Fitting a minibinder to a cyanovirin-N domain

The target is a cyanovirin-N domain-containing protein from the fungal family Ophiostomataceae, and the sequence used here may be just one domain of it. Its binding site spreads over beta strands and neighbouring loops, where aromatic rings and prolines lie among polar side chains.

Target sequence: MKPCFANQAVALMSAASLASLAVATPVASRQATPARHGGFIAQCDFYQVTSHGEAYGHLQATCNTDPGNPATEVASTLDLSLCLGNYNNNLAWGYMGGAFASCQGCTSRMFNTRYLDCDCGSVDLNDGIYMTESGAVACYDNVGSSYSVPYRD

The binder has 91 residues and meets this site with its first two helices.

Starting binder: MSEFEKFILRVKKRRGFDQMLLDQDEKELEKGGFEDEEFKEELKEKIEMLKIMIEKLDKVLDTDNEDVKEYFEENPEELEEFKKEFFKNIR

The two are predicted to dock like this:
């Protein structure tokens, strides 16, 4: 016998973590889209959107959980396709917008620019990217993944 | 932590961030398989800019010593001007 029924607890846990949130949200319909928050540049010193490869459209950022104190730096990466969409050749904020499937030419040759400029338009990332209490960048309810950055000495 | 010590740590953190980006870009260039020659050339250009930026960051770190630290702690307005010009020049 295949363990399909034996694995229902694992599938239910995976489905419950994603599907319970989705099921609870659609039934309550008035809270379908999380609120948008911005302001990440107030506490983030270094950031860039990747313009190539599998990480195309990912924001990498370093942020200080204690403002002005570089000893509190947290590095994180956030997939901006979770919060930007291409709407009739216009780049705009949108929950799970998937912009980079159709919007090309997004440049990250400029370091530390808060603006993302693409063939489908431009946005000010500070309007929709914020720093969480843990120091990771986020958009809507999508929290970036933290990682370590080694430095000299 | 003094303002000079914060500045040096910030330079160390920026160098780490830029080195990470450089390593990622060099790995991507080494992988090959580019369908777009213009993209390949833009990646090479970014790699060269990252190397230049890291060299500038290393020059600051190589000249960090007690005499320089003491000077900037006694001259905070000069430190702020140096920081402003330095970060303007590596962006």
């Amino acid at each position: 016998m295949k363990p399909c029924f034996a694995n229902q607890a694992v599938a239910l846990m995976s489905a419950a973590s994603l599907a319970s949130l989705a099921v609870a949200t659609p039934v309550a319909s008035r809270q379908a889209t999380p609120a948008r928050h911005g302001g990440f540049i107030a506490q983030c010193d270094f950031y860039q959107v990747t313009s190539h490869g599998e990480a195309y459209g990912h924001l990498q950022a370093t942020c200080n959980t204690d403002p002005g104190n570089p000893a509190t730096e947290v590095a994180s990466t956030l997939d901006l396709s979770l919060c930007l969409g291409n709407y009739n050749n216009n780049l705009a904020w949108g929950y799970m917008g998937g912009a980079f499937a159709s919007c090309q030419g997004c440049t990250s040759r400029m370091f530390n620019t808060r603006y993302l400029d693409c063939d489908c338009g431009s946005v000010d990332l500070n309007d929709g990217i914020y720093m969480t209490e843990s120091g990771a960048v986020a958009c809507y309810d999508n929290v970036g993944s933290s990682y370590s950055v080694p430095y000299r000495d | 932590m003094s303002e000079f010590e914060k500045f040096i740590l910030r330079v160390k953190k920026r160098r780490g961030f830029d080195q990470m980006l450089l390593d990622q870009d060099e790995k991507e260039l080494e992988k090959g398989g580019f369908e777009d020659e213009e993209f390949k050339e833009e990646l090479k250009e970014k790699i060269e800019m990252l190397k230049i930026m890291i060299e500038k960051l290393d020059k600051v770190l190589d000249t960090d010593n007690e005499d320089v630290k003491e000077y900037f702690e006694e001259n905070p307005e000069e430190l702020e001007e140096f920081k402003k010009e330095f970060f303007k020049n590596i962006r």

Each candidate makes one or more swaps in the template, meaning the best design so far. All structures and changes in binding come from a computer model assessing predicted interfaces, and none is measured.

The first candidate carries K12E, R15K, L21D and D25L, all in helix 1. If tested, it should come out far behind the template. In the template, the binder's Lys12, Arg15 and Leu21 rest against the target's Tyr151, Arg152 and Gln48 respectively, and binder Asp25 hydrogen-bonds to target His52. The variant cannot be placed reliably on the target. Reversing one charge and moving another may upset the whole helix face, but no single swap can be blamed.

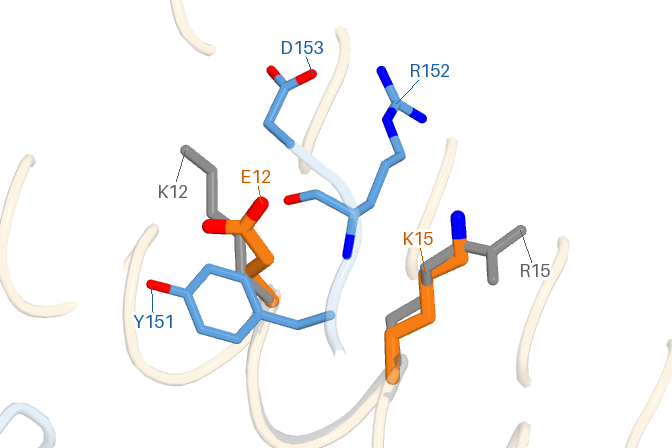
K12E and R15K laid onto the template's pose, with old side chains in gray, new ones in orange, and the target's Tyr151, Arg152 and Asp153 in blue. Only one of the repeated predictions is pictured each time, with dashes for its possible hydrogen bonds; the discussion ignores those that don't recur across predictions.

With L21F and D25Q, also in helix 1, predicted engagement of the target wanes. The larger binder Phe21 keeps leucine's contact with target Gln48 and reaches target Phe111, but binder Gln25 gives up the hydrogen bond to target His52. The binder also shifts, and its Lys46 stops bonding to target Gln48. The added packing apparently fails to cover these losses.

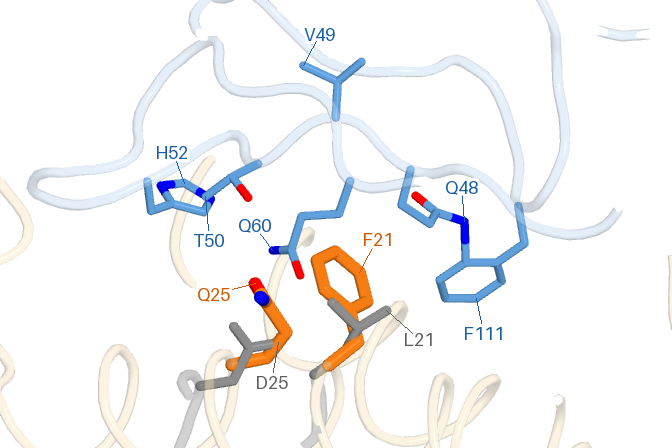
L21F and D25Q beside the target's Gln48, His52 and Phe111.

If the binder is given L9I in helix 1 and E45T in helix 2, it is expected to bind far worse. Its Leu9 lies against the target's Pro70, Ala71 and Tyr151, whereas isoleucine, which branches closer to the backbone, touches only the proline. Binder position 45 makes no lasting contact either way, so the changed shape at position 9 is the likelier cause.

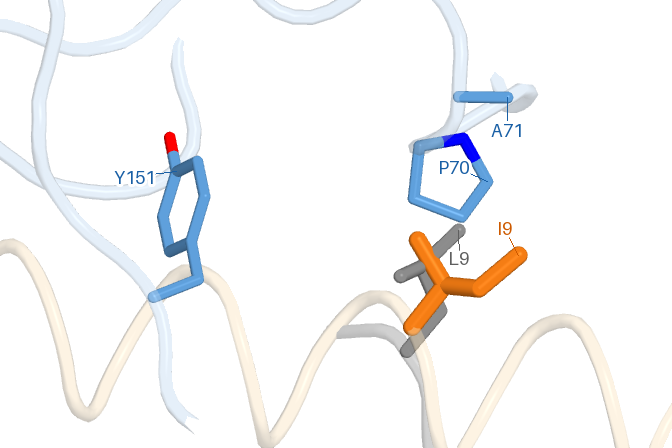
L9I with the target's Pro70, Ala71 and Tyr151.

In the variant with L9V and R91I, the binder's modelled hold on the target is weaker. Valine is shorter than leucine and likewise keeps only target Pro70. At the binder's tail, Ile91 loses arginine's glancing contact with target Phe111 and Asn112. The binder settles differently, bringing its Phe87 against target Phe46, which may cushion the loss.

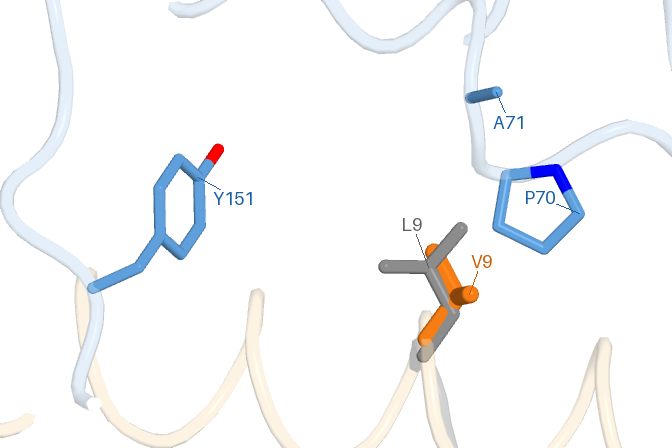
L9V with the target's Pro70, Ala71 and Tyr151.

A candidate pairing M20L in helix 1 with L43V in helix 2 is predicted to come out about level with the template. Binder position 20 still meets target Tyr147, and position 43 still meets target His52. The binder's Arg10 also picks up target Phe46, to no evident benefit. Both positions seem to accept another nonpolar side chain that preserves the contact.

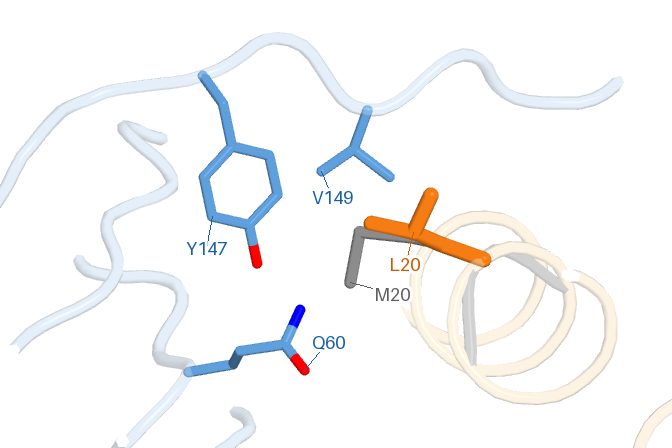
M20L near the target's Gln60, Tyr147 and Val149.

With K13R in helix 1 and E45H in helix 2, computed engagement is essentially unchanged. Binder Arg13 lies along the target's Glu73 and Tyr151 as lysine does, and adds a salt bridge to the glutamate, while binder position 45 stays off the target. A surface salt bridge often gains little because water already stabilizes both charges, which may be the case here. The starting design remains the template.

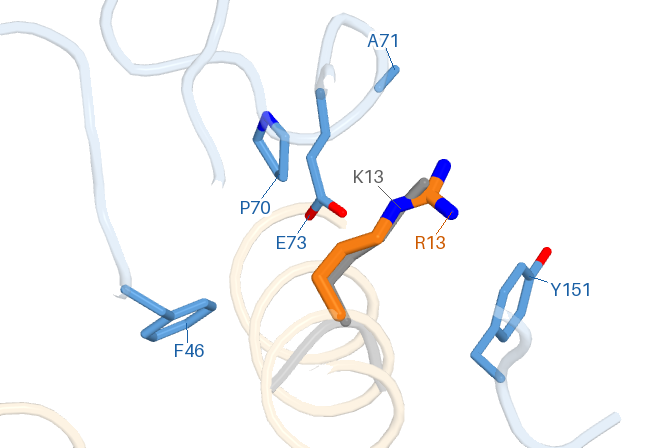
K13R among the target's Pro70, Glu73 and Tyr151.

Given E38F and E42D in helix 2, the binder is predicted to bind better. Neither original glutamate holds a steady contact, and nor does the new Phe38, but the shorter Asp42 hydrogen-bonds to Thr107 in a target loop. Binder Lys46 moves its hydrogen bond from target Gln48 to that same threonine, and binder Phe17 gains target Val149. Meanwhile the binder's Arg15 and Leu61 come away from target Arg152.

A threonine hydroxyl can both donate and accept hydrogen bonds, so it suits an aspartate and a lysine together. That is a plausible source of the gain, though neither swap is tried alone. Both enter the template.

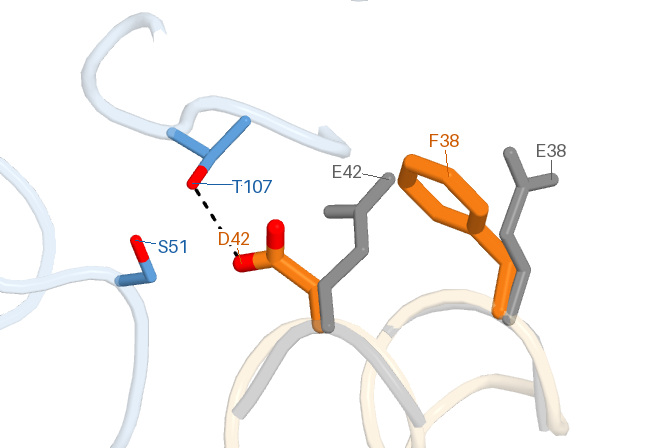
E42D and E38F near the target's Ser51 and Thr107, with the old binder laid onto the new pose.

In the candidate combining K13R, R14K, G16Y and M49Y, the predicted hold is far weaker. No dependable binding arrangement emerges. In the template, the binder's Lys13 bonds to the backbone of target Pro70, its Arg14 rests on target Phe46, and its Met49, in helix 2, rests on target Phe111. Binder Gly16, in helix 1, just grazes the target's Val149, Pro150 and Tyr151. A tyrosine may have no room there, although the other swaps could contribute.

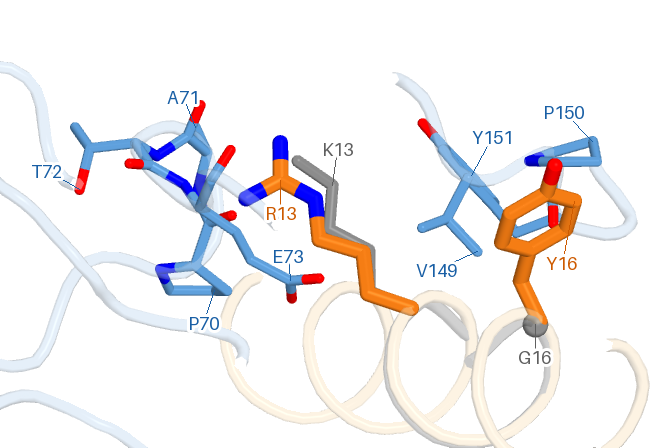
K13R and G16Y laid onto the template's pose, near the target's Pro70, Glu73, Val149, Pro150 and Tyr151.

If K13L, F17M, L21F and L43Q are tested together, they should finish far behind the template. Binder Leu13 has no side-chain amine to bond with the backbone of target Pro70. In helix 1, binder Phe17 spans the target's Phe46, Gln60, Ala61, Thr62 and Val149, and methionine retains only Thr62 and Val149. Binder Gln43 also loses target His52. Although binder Phe21 adds target Gln60, the interface appears to have thinned in too many places.

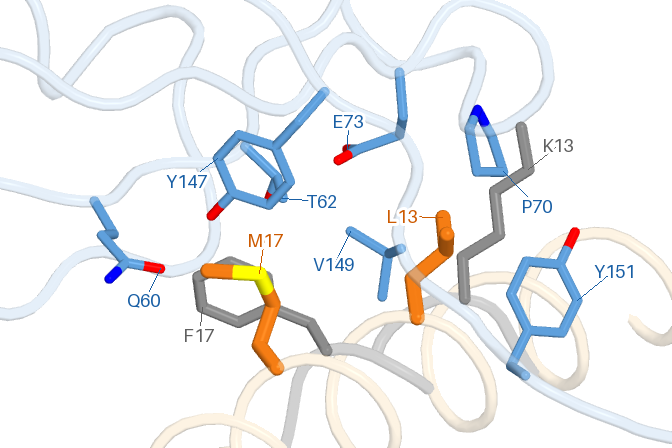
F17M and K13L with the target's Gln60, Thr62, Pro70, Glu73, Val149 and Tyr151.

With R15Q, D25Y, E35T and E45I, modelled engagement falls sharply. The contacts do not explain this well. Where binder Asp25 only brushes target Gln48, tyrosine hydrogen-bonds to it and leans on target His52, and the other swapped positions have little or no contact before or after. Elsewhere, binder Lys46 gains a bond to target Ser51, while binder Phe39 loses target Gly105.

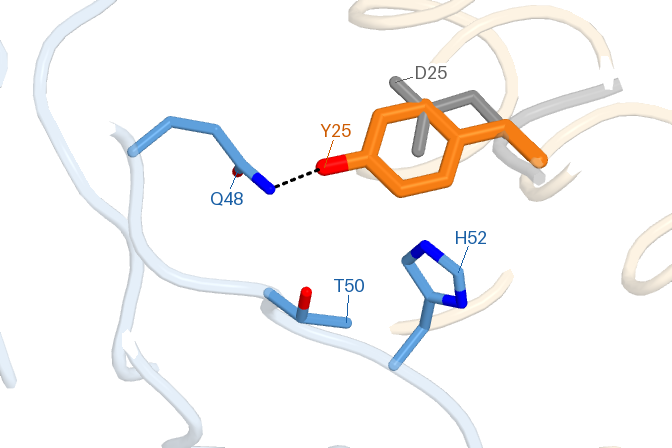
D25Y beside the target's Gln48, Thr50 and His52.

If helix 1 receives K12G, K13R, R14L and L21K, the binder is expected to bind far worse. Its Gly12 trades lysine's packing against target Tyr151 and Asp153 for a backbone hydrogen bond to target Arg152. Binder Arg13 forms a salt bridge with target Glu73, and binder position 21 leaves target Gln48 to bond with Thr50 and Gln60. Binder position 14 moves from target Phe46 to Asp45, setting a greasy leucine against a charge. Lost aromatic contacts and glycine's tendency to loosen helices may outweigh the new polar bonds.

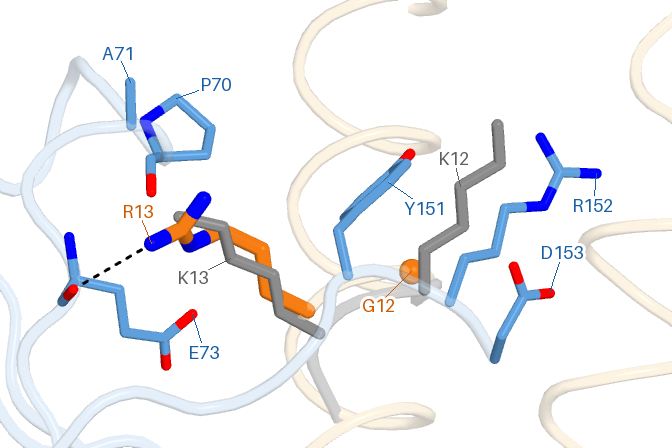
K13R and K12G with the target's Pro70, Glu73, Tyr151, Arg152 and Asp153.

In the F17A variant, the binder's computed hold is far weaker. Alanine removes the ring that covers the target's strand residues Phe46, Gln60, Ala61 and Thr62 and reaches Val149, and the model no longer finds a convincing placement. Because this swap comes alone, it is good evidence that binder Phe17 anchors the interface, probably by shielding a broad patch from water.

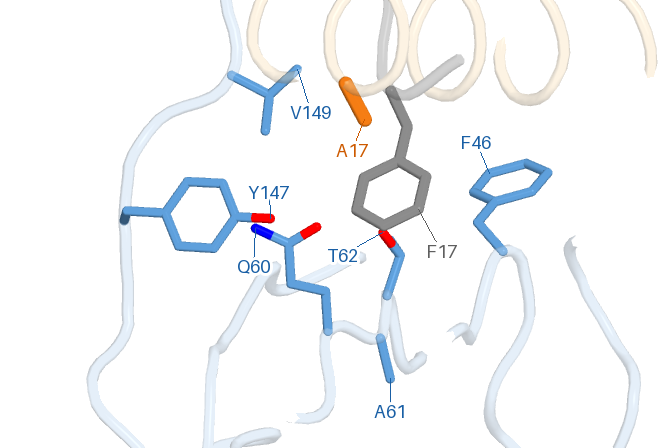
F17A with the target's Phe46, Gln60, Ala61, Thr62, Tyr147 and Val149.

L9Q on its own is predicted to land far behind the template. Glutamine keeps target Pro70 but loses Ala71 and Tyr151, and farther off, binder Met49 parts from target Phe111. Isoleucine and valine show the same local loss, which suggests that this spot needs leucine's shape as well as its nonpolar character.

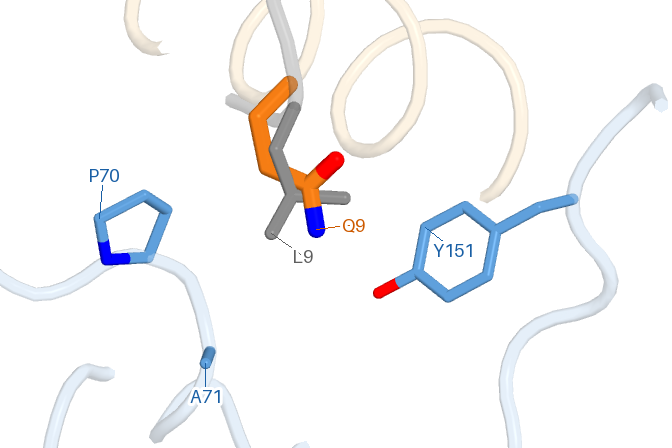
L9Q with the target's Pro70, Ala71 and Tyr151.

With F39L in helix 2, predicted engagement intensifies. Leucine keeps phenylalanine's contact with target Gly105, and its backbone now hydrogen-bonds to target His52. Binder Phe38 settles onto target Thr107 and binder Arg91 bonds to target Gln48, while binder Gln24 loses its bond to target Gln60. The smaller side chain may let this end of the helix sit more snugly against the target's loops. F39L joins the template.

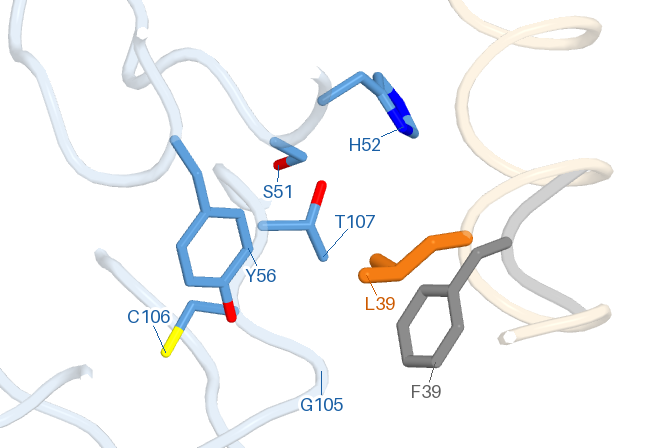
F39L among the target's His52, Tyr56, Gly105 and Thr107.

Given L21I and L43I, the binder is expected to bind worse. Its Ile21 makes firmer contact with target Gln48 than leucine does, and its Ile43 still meets target His52. The cost seems to lie elsewhere: the binder's Lys13, Phe17 and Phe38 lose packing against the target's Pro70, Val149 and Thr107 respectively. New contacts from binder Phe17 to target Tyr47 and Gln48, and from binder Arg15 to target Arg152, apparently do not compensate.

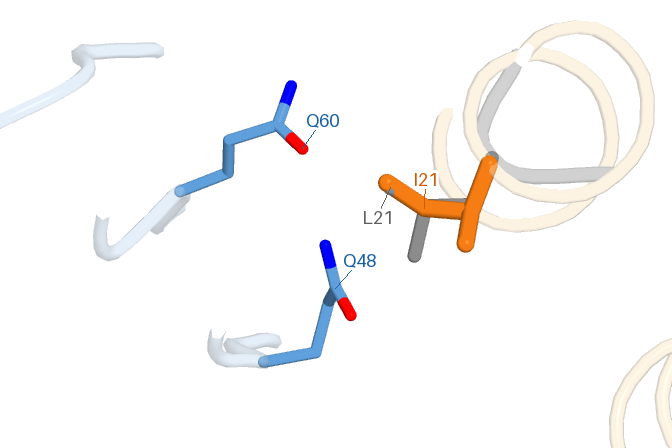
L21I beside the target's Gln48 and Gln60.

In the variant with D36H and R91H, both outside the helices, the predicted hold is far weaker. Binder His36 loses aspartate's light touch on target Gly105, and binder His91 exchanges the hydrogen bond to target Gln48 for a faint contact with Met110. The binder's Phe38, Leu39 and Met49 also lose their links to the target's Thr107, His52 and Met110 respectively. Either swap could be unsettling helix 2.

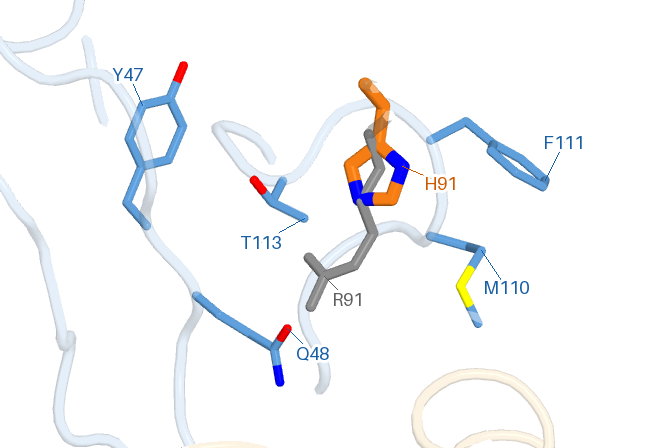
R91H near the target's Gln48, Met110 and Phe111.

If D25F, E35Q, K88P and N89A are tested together, they should come out ahead of the template. In helix 1, binder Phe25 replaces a marginal contact with target Gln48 by packing against the rings of target His52 and Phe111. The other three positions lie in binder loops and have no lasting contact in the template. Now binder Gln35 lies against the target's Tyr56 and Gln104, hydrogen-bonding to both and to the backbone of Gly105. Binder Pro88 meets target Asp45, and binder Ala89 nestles against target Gln43, Cys44 and Asp45, its backbone bonding to the aspartate.

Binder Lys46 also gains hydrogen bonds to target Gln48 and the Val49 backbone, and lies against Phe111. In exchange, binder Leu9 leaves target Ala71, binder Leu39 loses its bond to target His52, and binder Asp42 stops packing against target Thr107 while keeping its hydrogen bond. Drawing the loops into the interface probably helps, but the credit belongs to the swaps as a group, and all are kept.

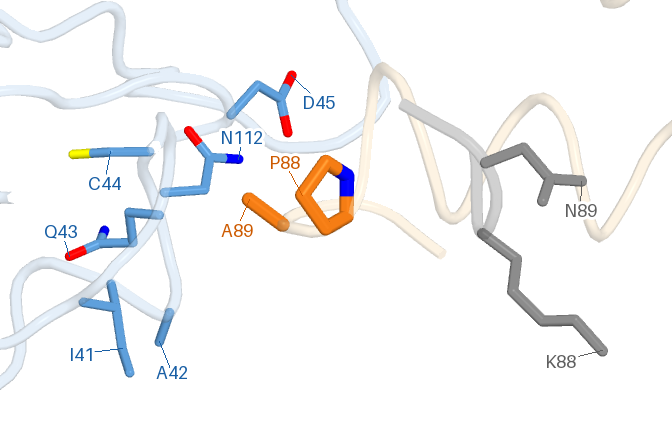
N89A and K88P by the target's Gln43, Cys44 and Asp45, with the old binder laid onto the new pose.

That candidate is the best design overall and is predicted to bind far better than the start, with a confidently modelled interface. It carries D25F, E35Q, E38F, F39L, E42D, K88P and N89A.

Final binder: MSEFEKFILRVKKRRGFDQMLLDQFEKELEKGGFQDEFLKEDLKEKIEMLKIMIEKLDKVLDTDNEDVKEYFEENPEELEEFKKEFFPAIR

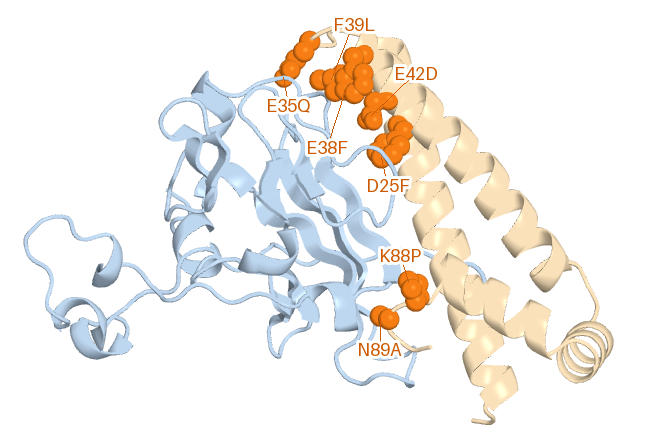
The final complex, with the target in pale blue, the binder in pale orange, and side chains that differ from the start as orange spheres.

Against this target, the predictions most clearly favor two nonpolar anchors on the binder's first helix: a leucine at 9 against target Pro70 and Tyr151, and a phenylalanine at 17 over the patch around target Phe46, Thr62 and Val149. On helix 2, they prefer leucine to phenylalanine at 39, beside target Gly105.

On the evidence of grouped swaps, they also favor the binder's Phe38 and Asp42 at target Thr107, a nonpolar ring at 25 against target His52 and Phe111, a hydrogen-bonding amide at 35 near target Tyr56 and Gln104, and a compact proline and alanine at 88 and 89 by target Asp45. The binder's Lys46 supplies polar links to the target's strand at Gln48 and Val49, while its Met49, Leu50 and Met53 gather around target Phe111. Binder positions 20 and 43 appear to allow some nonpolar variation.

The predictions argue against shrinking binder Phe17 or replacing binder Leu9, even with a close relative. They also suggest caution over bulk at binder position 16 and over changing binder Leu21, though those swaps appear only alongside others. Above all, they do not reward new hydrogen bonds or salt bridges for their own sake, especially when the price is lost packing against the target's aromatic rings.